# Hemopexin minibinder: substitution log

Target, hemopexin from Microbulbifer sp. THAF38 (possibly one domain of it): MASYASKIRAALKWPNRKIYFFLDDGNYLRYDLEDDRLDSGYPKPINDNTWPGLGAYATEITAAHQWNTFHAYFFLKNQRYIHYSITTDQANSGYPRITDDNTWPGLRAPDYLPG

Starting design, a 75-residue minibinder and the first incumbent: LTAREIVWVVTKNMPPGTQKKLIAAAEAVPAEVGEDNFDSEEARRMIVEAFAEVLGMSPEELEKLAKELEKKNPR

This is the structural model for those sequences.
Amino acid sequence: MASYASKIRAALKWPNRKIYFFLDDGNYLRYDLEDDRLDSGYPKPINDNTWPGLGAYATEITAAHQWNTFHAYFFLKNQRYIHYSITTDQANSGYPRITDDNTWPGLRAPDYLPG
Amino acid sequence: LTAREIVWVVTKNMPPGTQKKLIAAAEAVPAEVGEDNFDSEEARRMIVEAFAEVLGMSPEELEKLAKELEKKNPR
């Protein structure tokens, strides 16, 4: 087994009883919670066929979180984030957006001046 | 299959108009049972019944459909 531990940048528990691990090389893994092991056939590329709307950002994901049954969020390099709809299984239009006090209050460094 | 899994796998595979109806039906369940109870068997039953009604099939047919759709998900 290749060592993936140092390449993992984000993880999401998904409704299908899997954990998806997003790697810094633009690939993802699927871990089966019932079998307690990685599924065969991984890694796979992050692209618009596997994660609609994430393809352009495949190597930029720094964190992920499932907000509820309907919404997930991917955080990206350079203070951006994507609202991903679980129910339509695609990134919502108009994303990525800037992660700031208008969108995620408190996540930007306490710098209230431009720059 | 769990409530969350049924919501995901069924809704993502429907045309936009049907997705809207399914999302509305799914959103009503946490409002009724409480968001902390969405993983309960009660919530699961409510999702199955609500989705079956939207799609015009029996709950048993809905569960079978959900299992088939799960198997065909390449991700």

Every structure and every binding outcome on this page was computed, not measured: binding was judged from modelled complexes and how favorable their interfaces looked.

1. As a variant of the incumbent, Q19→H was predicted to be a weaker binder of the target. Binder residue Q19 sat on helix 2, where its side chain lay against T88 in a loop of the target. With histidine there, the model no longer gave a placement that could be trusted, so the new contacts could not be read. Histidine swaps a flexible, polar amide chain for a stiffer ring, which may have suited the spot beside T88 less well. The substitution was dropped and Q19 stayed.

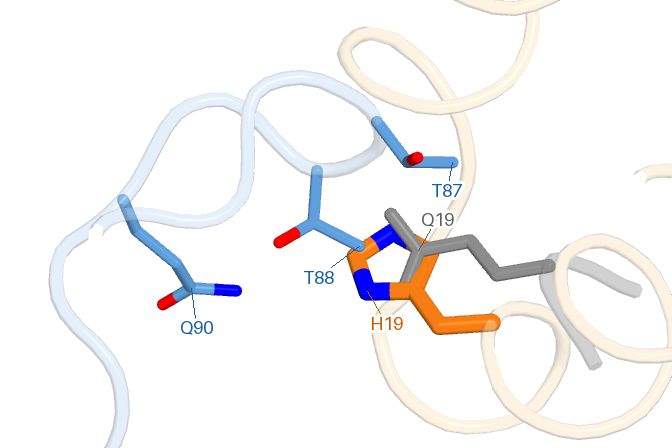
Q19→H on the binder, with the old side chain in gray, the new one in orange, and target residues T87, T88 and Q90 in blue. Each close-up shows one of several predicted models, with close polar atoms joined by dashes; the text goes by what most predictions agree on, which may be fewer bonds.

2. Versus the incumbent, V7→L was predicted to bind better. V7 was on helix 1 of the binder, the helix that supplied much of the interface, and it rested on the target's T69. The leucine instead made contact with F70 and T87, two other loop residues of the target. Leucine is the larger of two greasy side chains, so a likely reason is that it offered more nonpolar surface to the ring of F70. L7 was carried forward, and this design became the incumbent.

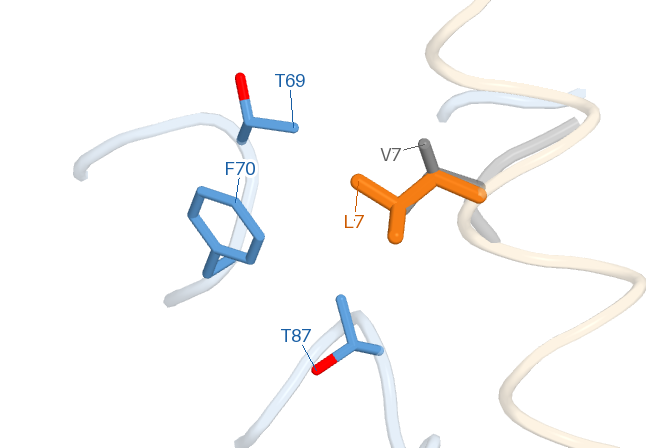
V7→L on the binder, shown with target residues T69, F70 and T87.

3. The complex between the target and the E27→I variant was predicted to be bound far less tightly than the incumbent's. E27, on helix 2 of the binder, lay along the target's F70. After the substitution the model could not place the binder reliably, so there was no dependable view of what isoleucine did. The change removed a negative charge and put a greasy, branched side chain in its place. Losing that charge may have mattered, but a single contact with F70 does not explain so large a predicted drop. E27 was kept.

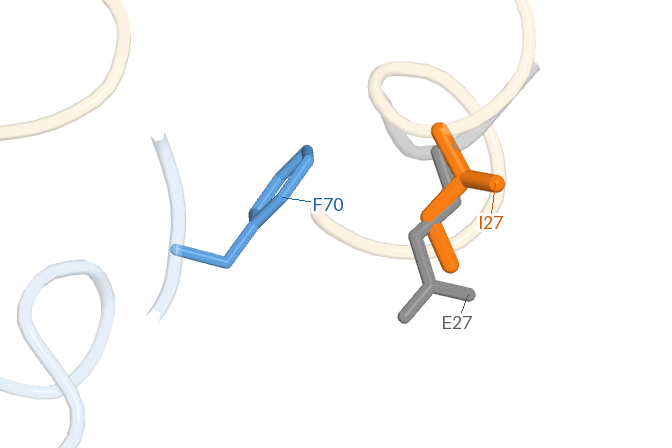
E27→I on the binder, shown with target residue F70.

4. Affinity after R4→V, Q19→R, E27→R and P74→V together was predicted to stand far below that of the incumbent. In the incumbent, R4 on helix 1 lay against the target's P15 and hydrogen-bonded to T69. Q19 and E27 on helix 2 touched T88 and F70, and P74, in the loop near the binder's C-terminus, came only lightly near K44. None of the four new side chains had a trustworthy placement. Valine cannot make the hydrogen bond that R4 made, and E27→R reversed a charge, so either could have contributed. The four were tested as a set, and the blame cannot be divided among them. All were discarded.

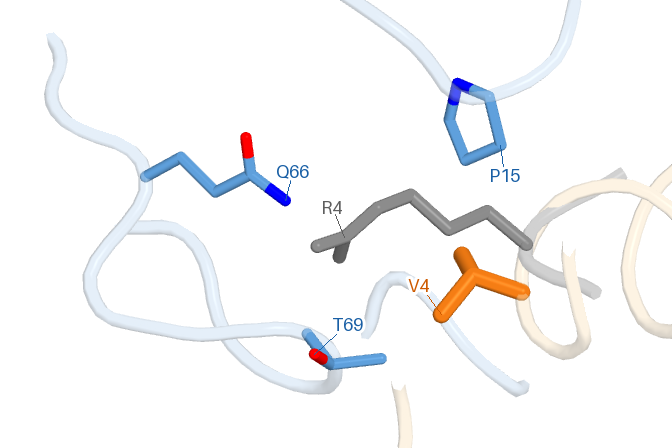
R4→V on the binder, shown with target residues P15, Q66 and T69.

5. Our model estimated that N73→Q diminished binding. N73 was in the binder's C-terminal loop, just within reach of N16 and Y20 on the target. The glutamine held no lasting contact with the target, and the neighboring R75 lost the hydrogen bond its backbone had made to Y42. Both side chains are polar amides, and glutamine is the longer. The extra length may have disturbed this short loop, at a cost to R75 as well as to position 73 itself. N73 was retained.

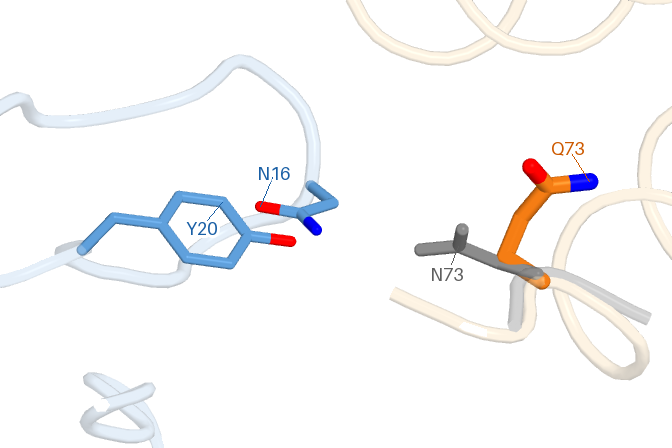
N73→Q on the binder, shown with target residues N16 and Y20.

6. As a variant of the incumbent, A26→L was predicted to be a weaker binder of the target. A26 was a small residue on helix 2 that touched the target's F70. Leucine touched F70 too, but next to it E27 lost its own contact with the same ring. More greasy surface was therefore no gain here. The probable reason is size: the bulkier side chain seems to have taken space that E27 had been using. A26 stayed in the incumbent.

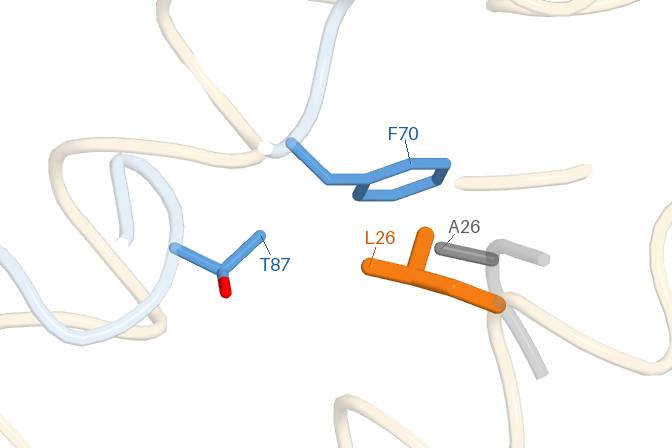
A26→L on the binder, shown with target residues F70 and T87.

7. Versus the incumbent, F38→H was predicted to bind worse. F38 was a loop residue of the binder that rested on the target's T69. The histidine kept no lasting contact with the target, and the effects spread to helix 1. There L7 came away from both F70 and T87, and R4 exchanged its hydrogen bond to T69 for one to Q66. Histidine is more polar than phenylalanine, which may have made it a poorer nonpolar support at this edge of the interface. F38 was kept.

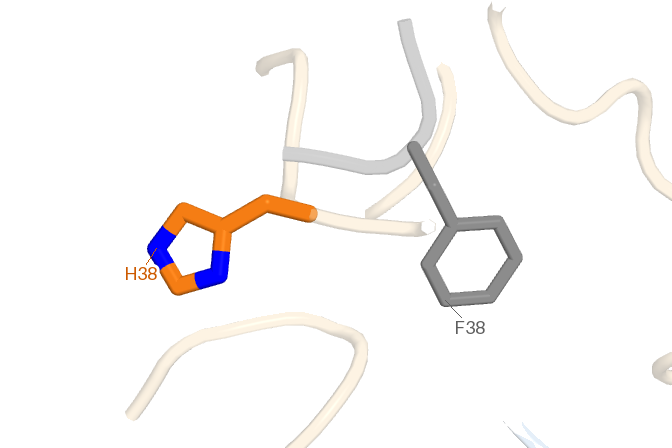
F38→H on the binder, with the old binder laid onto the new pose and no target residue close enough to be drawn.

8. The complex between the target and the E5→D variant was predicted to be bound far less tightly than the incumbent's. E5, on helix 1 of the binder, formed a salt bridge with the target's R17 and lay against it. Aspartate has the same negative charge on a shorter side chain, yet the model lost any dependable placement. A plausible reading is that charge alone was not enough and that the shorter side chain could not reach R17 as well. E5 was kept.

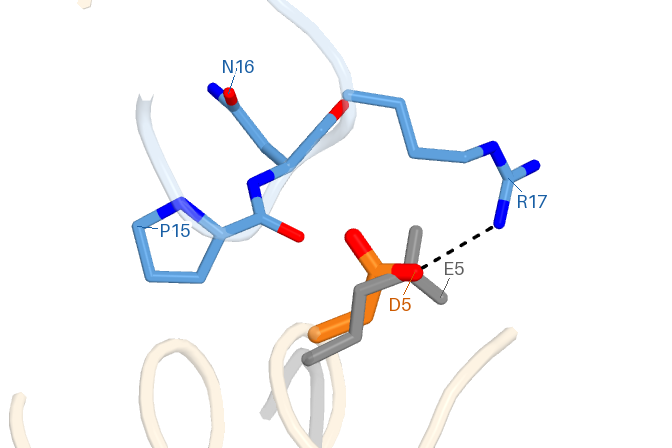
E5→D on the binder, shown with target residues P15, N16 and R17.

9. Affinity after E5→F, A26→V, E35→W and F38→K together was predicted to stand far below that of the incumbent. E5 had paired with R17 of the target, A26 had touched F70, and F38 had rested on T69. E35, another loop residue of the binder, had made only slight contact with N68 and T69. The model gave no reliable position for any of the four replacements. Phenylalanine has no charge to offer R17, which may be part of the cause, but the set does not show which substitution did the most harm. None was carried forward.

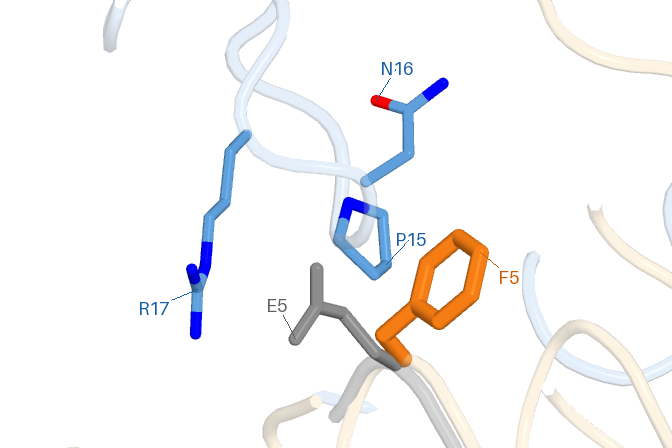
E5→F on the binder, with the variant laid onto the earlier design's pose and target residues P15, N16 and R17 shown.

10. Our model estimated that T2→A, L7→Y, Q19→D and E27→T together strongly diminished binding. T2, near the binder's N-terminus, had been only loosely in touch with P15 and R17 of the target. L7 had rested on F70 and T87, Q19 on T88, and E27 on F70. The placement of the new side chains could not be trusted. Tyrosine is bulkier than leucine and carries a polar hydroxyl, so it may have fitted poorly at position 7, while E27→T again removed a negative charge. The individual contributions remain unknown. The incumbent did not change.

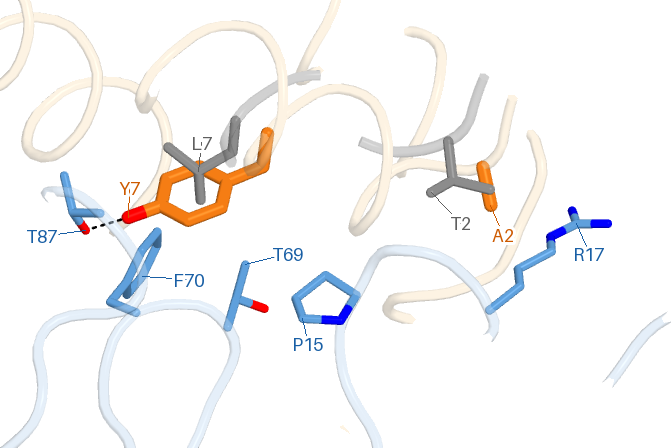
L7→Y and T2→A on the binder, shown with target residues P15, R17, T69, F70 and T87.

11. As a variant of the incumbent, the design with E5→H, W8→R, I23→R and F38→L was predicted to be a far weaker binder of the target. W8, on helix 1, was one of the binder's broadest contacts: it covered W14, P15, N16 and I86 of the target and hydrogen-bonded to D89. E5 paired with R17, I23 on helix 2 touched T87, and F38 rested on T69. The replacements had no dependable placement. Arginine could in principle attract D89, but it lacks tryptophan's wide aromatic surface, and that loss is a likely contributor. With three other substitutions present, it cannot be singled out. All four were dropped.

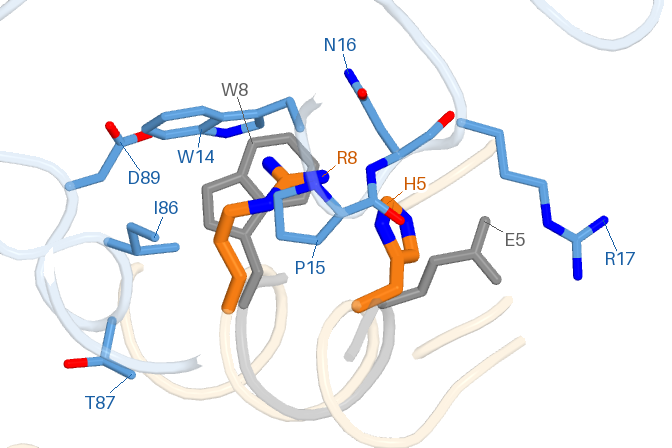
W8→R and E5→H on the binder, with the variant laid onto the earlier design's pose and target residues W14, P15, N16, R17, I86, T87 and D89 shown.

12. Versus the incumbent, T2→W, W8→L, P74→D and R75→Y together were predicted to bind far worse. Two of these positions were central to the interface. W8 covered the patch around W14 and P15 of the target. R75, in the binder's C-terminal loop, formed a salt bridge with D89, lay against Y20, Y28, T50 and W51, and made several hydrogen bonds. T2 and P74 had only light contacts. No new side chain could be placed with confidence. Leucine is greasy but smaller than tryptophan and not aromatic, and tyrosine lacks arginine's positive charge. Either loss could have been costly, though the set does not separate them. The incumbent stood.

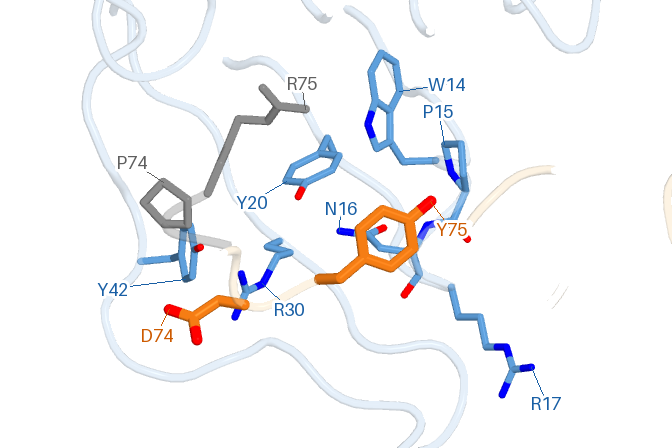
R75→Y and P74→D on the binder, with the variant laid onto the earlier design's pose and target residues W14, P15, N16, R17, Y20, R30 and Y42 shown.

13. The complex between the target and the A26→Y variant was predicted to be bound less tightly than the incumbent's. Locally the change looked productive: on helix 2, the tyrosine touched both F70 and T87 of the target and added a hydrogen bond to T87, where alanine had touched only F70. In exchange, I23 on the same helix lost its contact with T87. As with leucine at this position, the larger side chain probably crowded a neighbor, and the added contacts did not make up for it in the prediction. A26 was kept.

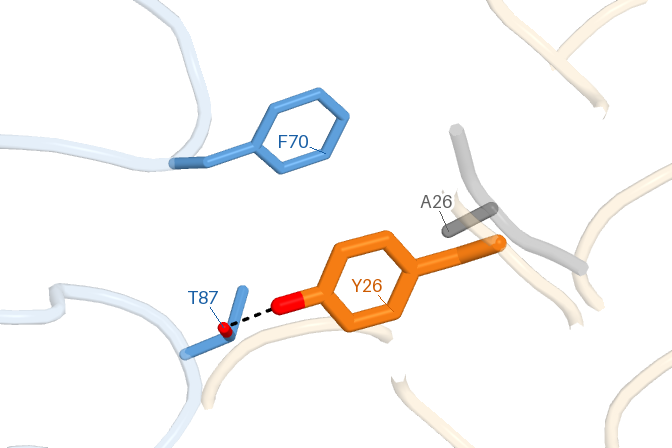
A26→Y on the binder, shown with target residues F70 and T87.

14. Affinity after P30→H was predicted to stand far above that of the incumbent. P30 was on helix 2 of the binder, resting on the target's F70, and the histidine rested on the same residue. Histidine brings an aromatic ring to face the ring of F70, which may have made a better partner than proline. The list of contacts was otherwise unchanged, so it does not account for the size of the gain. H30 was carried forward in the new incumbent.

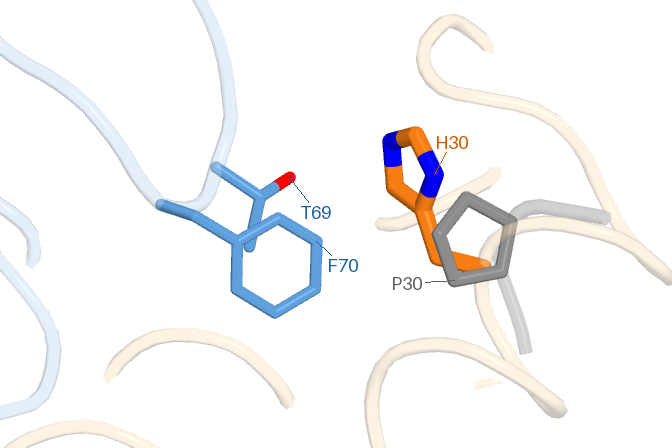
P30→H on the binder, shown with target residues T69 and F70.

15. Our model estimated that E70→A boosted binding. E70 was on helix 4 of the binder and had no lasting contact with the target, and neither did the alanine. The substitution removed a negative charge and shortened the side chain, but nothing in the contacts shows how that would help. The reason remains open. A70 was carried forward, and the design became the incumbent.

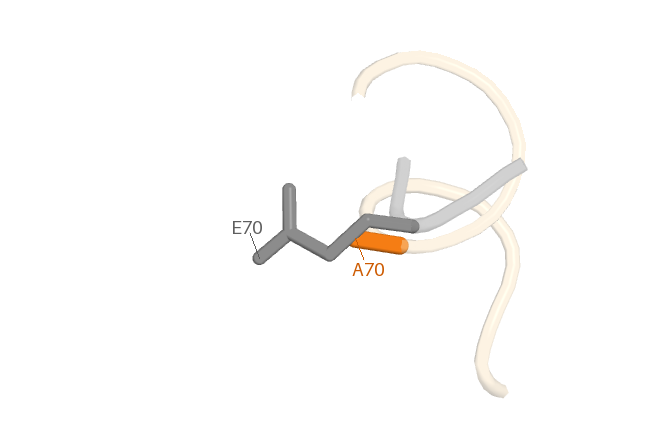
E70→A on the binder, with no target residue close enough to be drawn.

16. As a variant of the incumbent, R75→L was predicted to be a far weaker binder of the target. This tested R75 by itself. The arginine had paired with D89, rested on Y20, Y28, T50 and W51, hydrogen-bonded through its side chain to the backbone of T50, and hydrogen-bonded through its own backbone to Y20, R30 and Y42. The leucine touched N16 and R17 instead, and the whole binder shifted. R4 left P15, E5 left N16, and W8 lost its hydrogen bond to D89. Leucine has no charge with which to hold D89, which probably helped to undo the arrangement. R75 stayed.

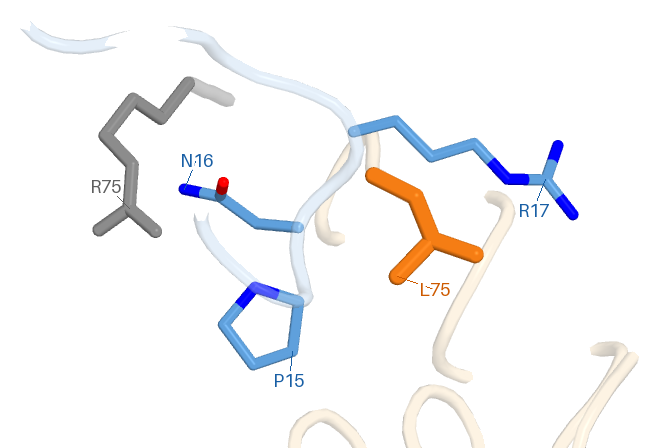
R75→L on the binder, with the old binder laid onto the new pose and target residues P15, N16 and R17 shown.

17. Versus the incumbent, P15→S, A26→G, F38→M and N73→S together were predicted to bind better. The binder's own P15, a loop residue, had no lasting contact with the target before or after. At position 26 the contact with F70 became slight, and at position 38 so did the contact with T69. S73 lost the light touches that N73 had made with N16, Y20 and R30. L7 and I23 also came away from T87. The contacts thus thinned while the prediction improved, and they do not explain the result. Nor can any one of the four be credited. All were carried forward together.

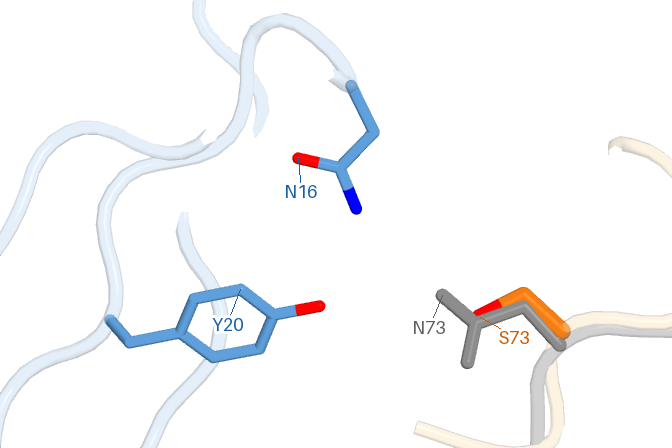
N73→S on the binder, shown with target residues N16 and Y20.

The last incumbent was the best design overall, predicted to bind far better than the start. It carried V7→L, P15→S, A26→G, P30→H, F38→M, E70→A and N73→S.

Final design: LTAREILWVVTKNMSPGTQKKLIAAGEAVHAEVGEDNMDSEEARRMIVEAFAEVLGMSPEELEKLAKELAKKSPR

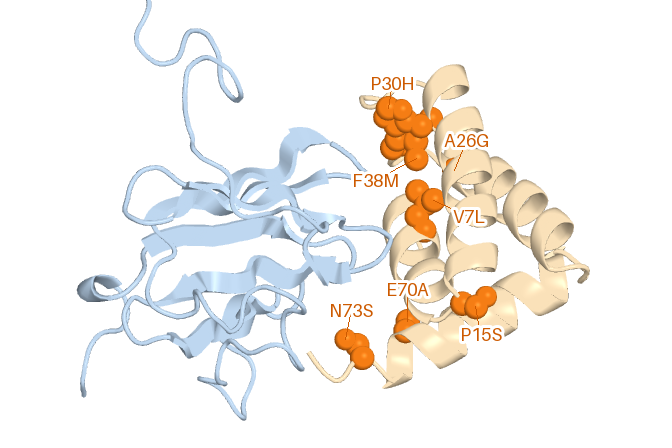
The whole final complex, with the target in pale blue, the binder in pale orange, and side chains that differ from the start as orange spheres.

**What this target wants from a binder**

The predictions favor an anchor at each end of the interface. At position 8, a tryptophan covered W14, P15 and N16 and hydrogen-bonded to D89. Arginine and leucine there appeared only in sets that did far worse, so the case for tryptophan is suggestive. At position 75 the case for arginine is firmer, since leucine alone was heavily penalized. It paired with D89 and lay among the target's aromatic residues. K12, never varied, also formed a salt bridge with D89, so positive charge near that residue looks useful.

Position 5 favored glutamate, and even the shorter aspartate was predicted to be much worse. Its salt bridge with R17 was not among the final design's contacts, however, where E5 rested on P15 and N16. Position 27 also favored glutamate: isoleucine alone was much worse, and arginine and threonine fared badly in sets. R4 and Q19 are best left alone, though R4 was changed only within a set.

Around F70, the predictions favored histidine at position 30 and a small residue at position 26, where leucine and tyrosine each did worse alone. Glycine at 26 was accepted only as part of a set. Leucine beat valine at position 7, although its contacts were missing from the final design. At position 38, histidine did worse alone, while methionine came through within a successful set. At position 73, glutamine did worse alone, and serine is supported only by that same set.

What to avoid, on these predictions, is bulk at position 26, loss of charge at positions 5, 27 and 75, and judging a substitution by its contact count alone. Tyrosine at 26 added contacts and did worse, while the last set shed contacts and did better.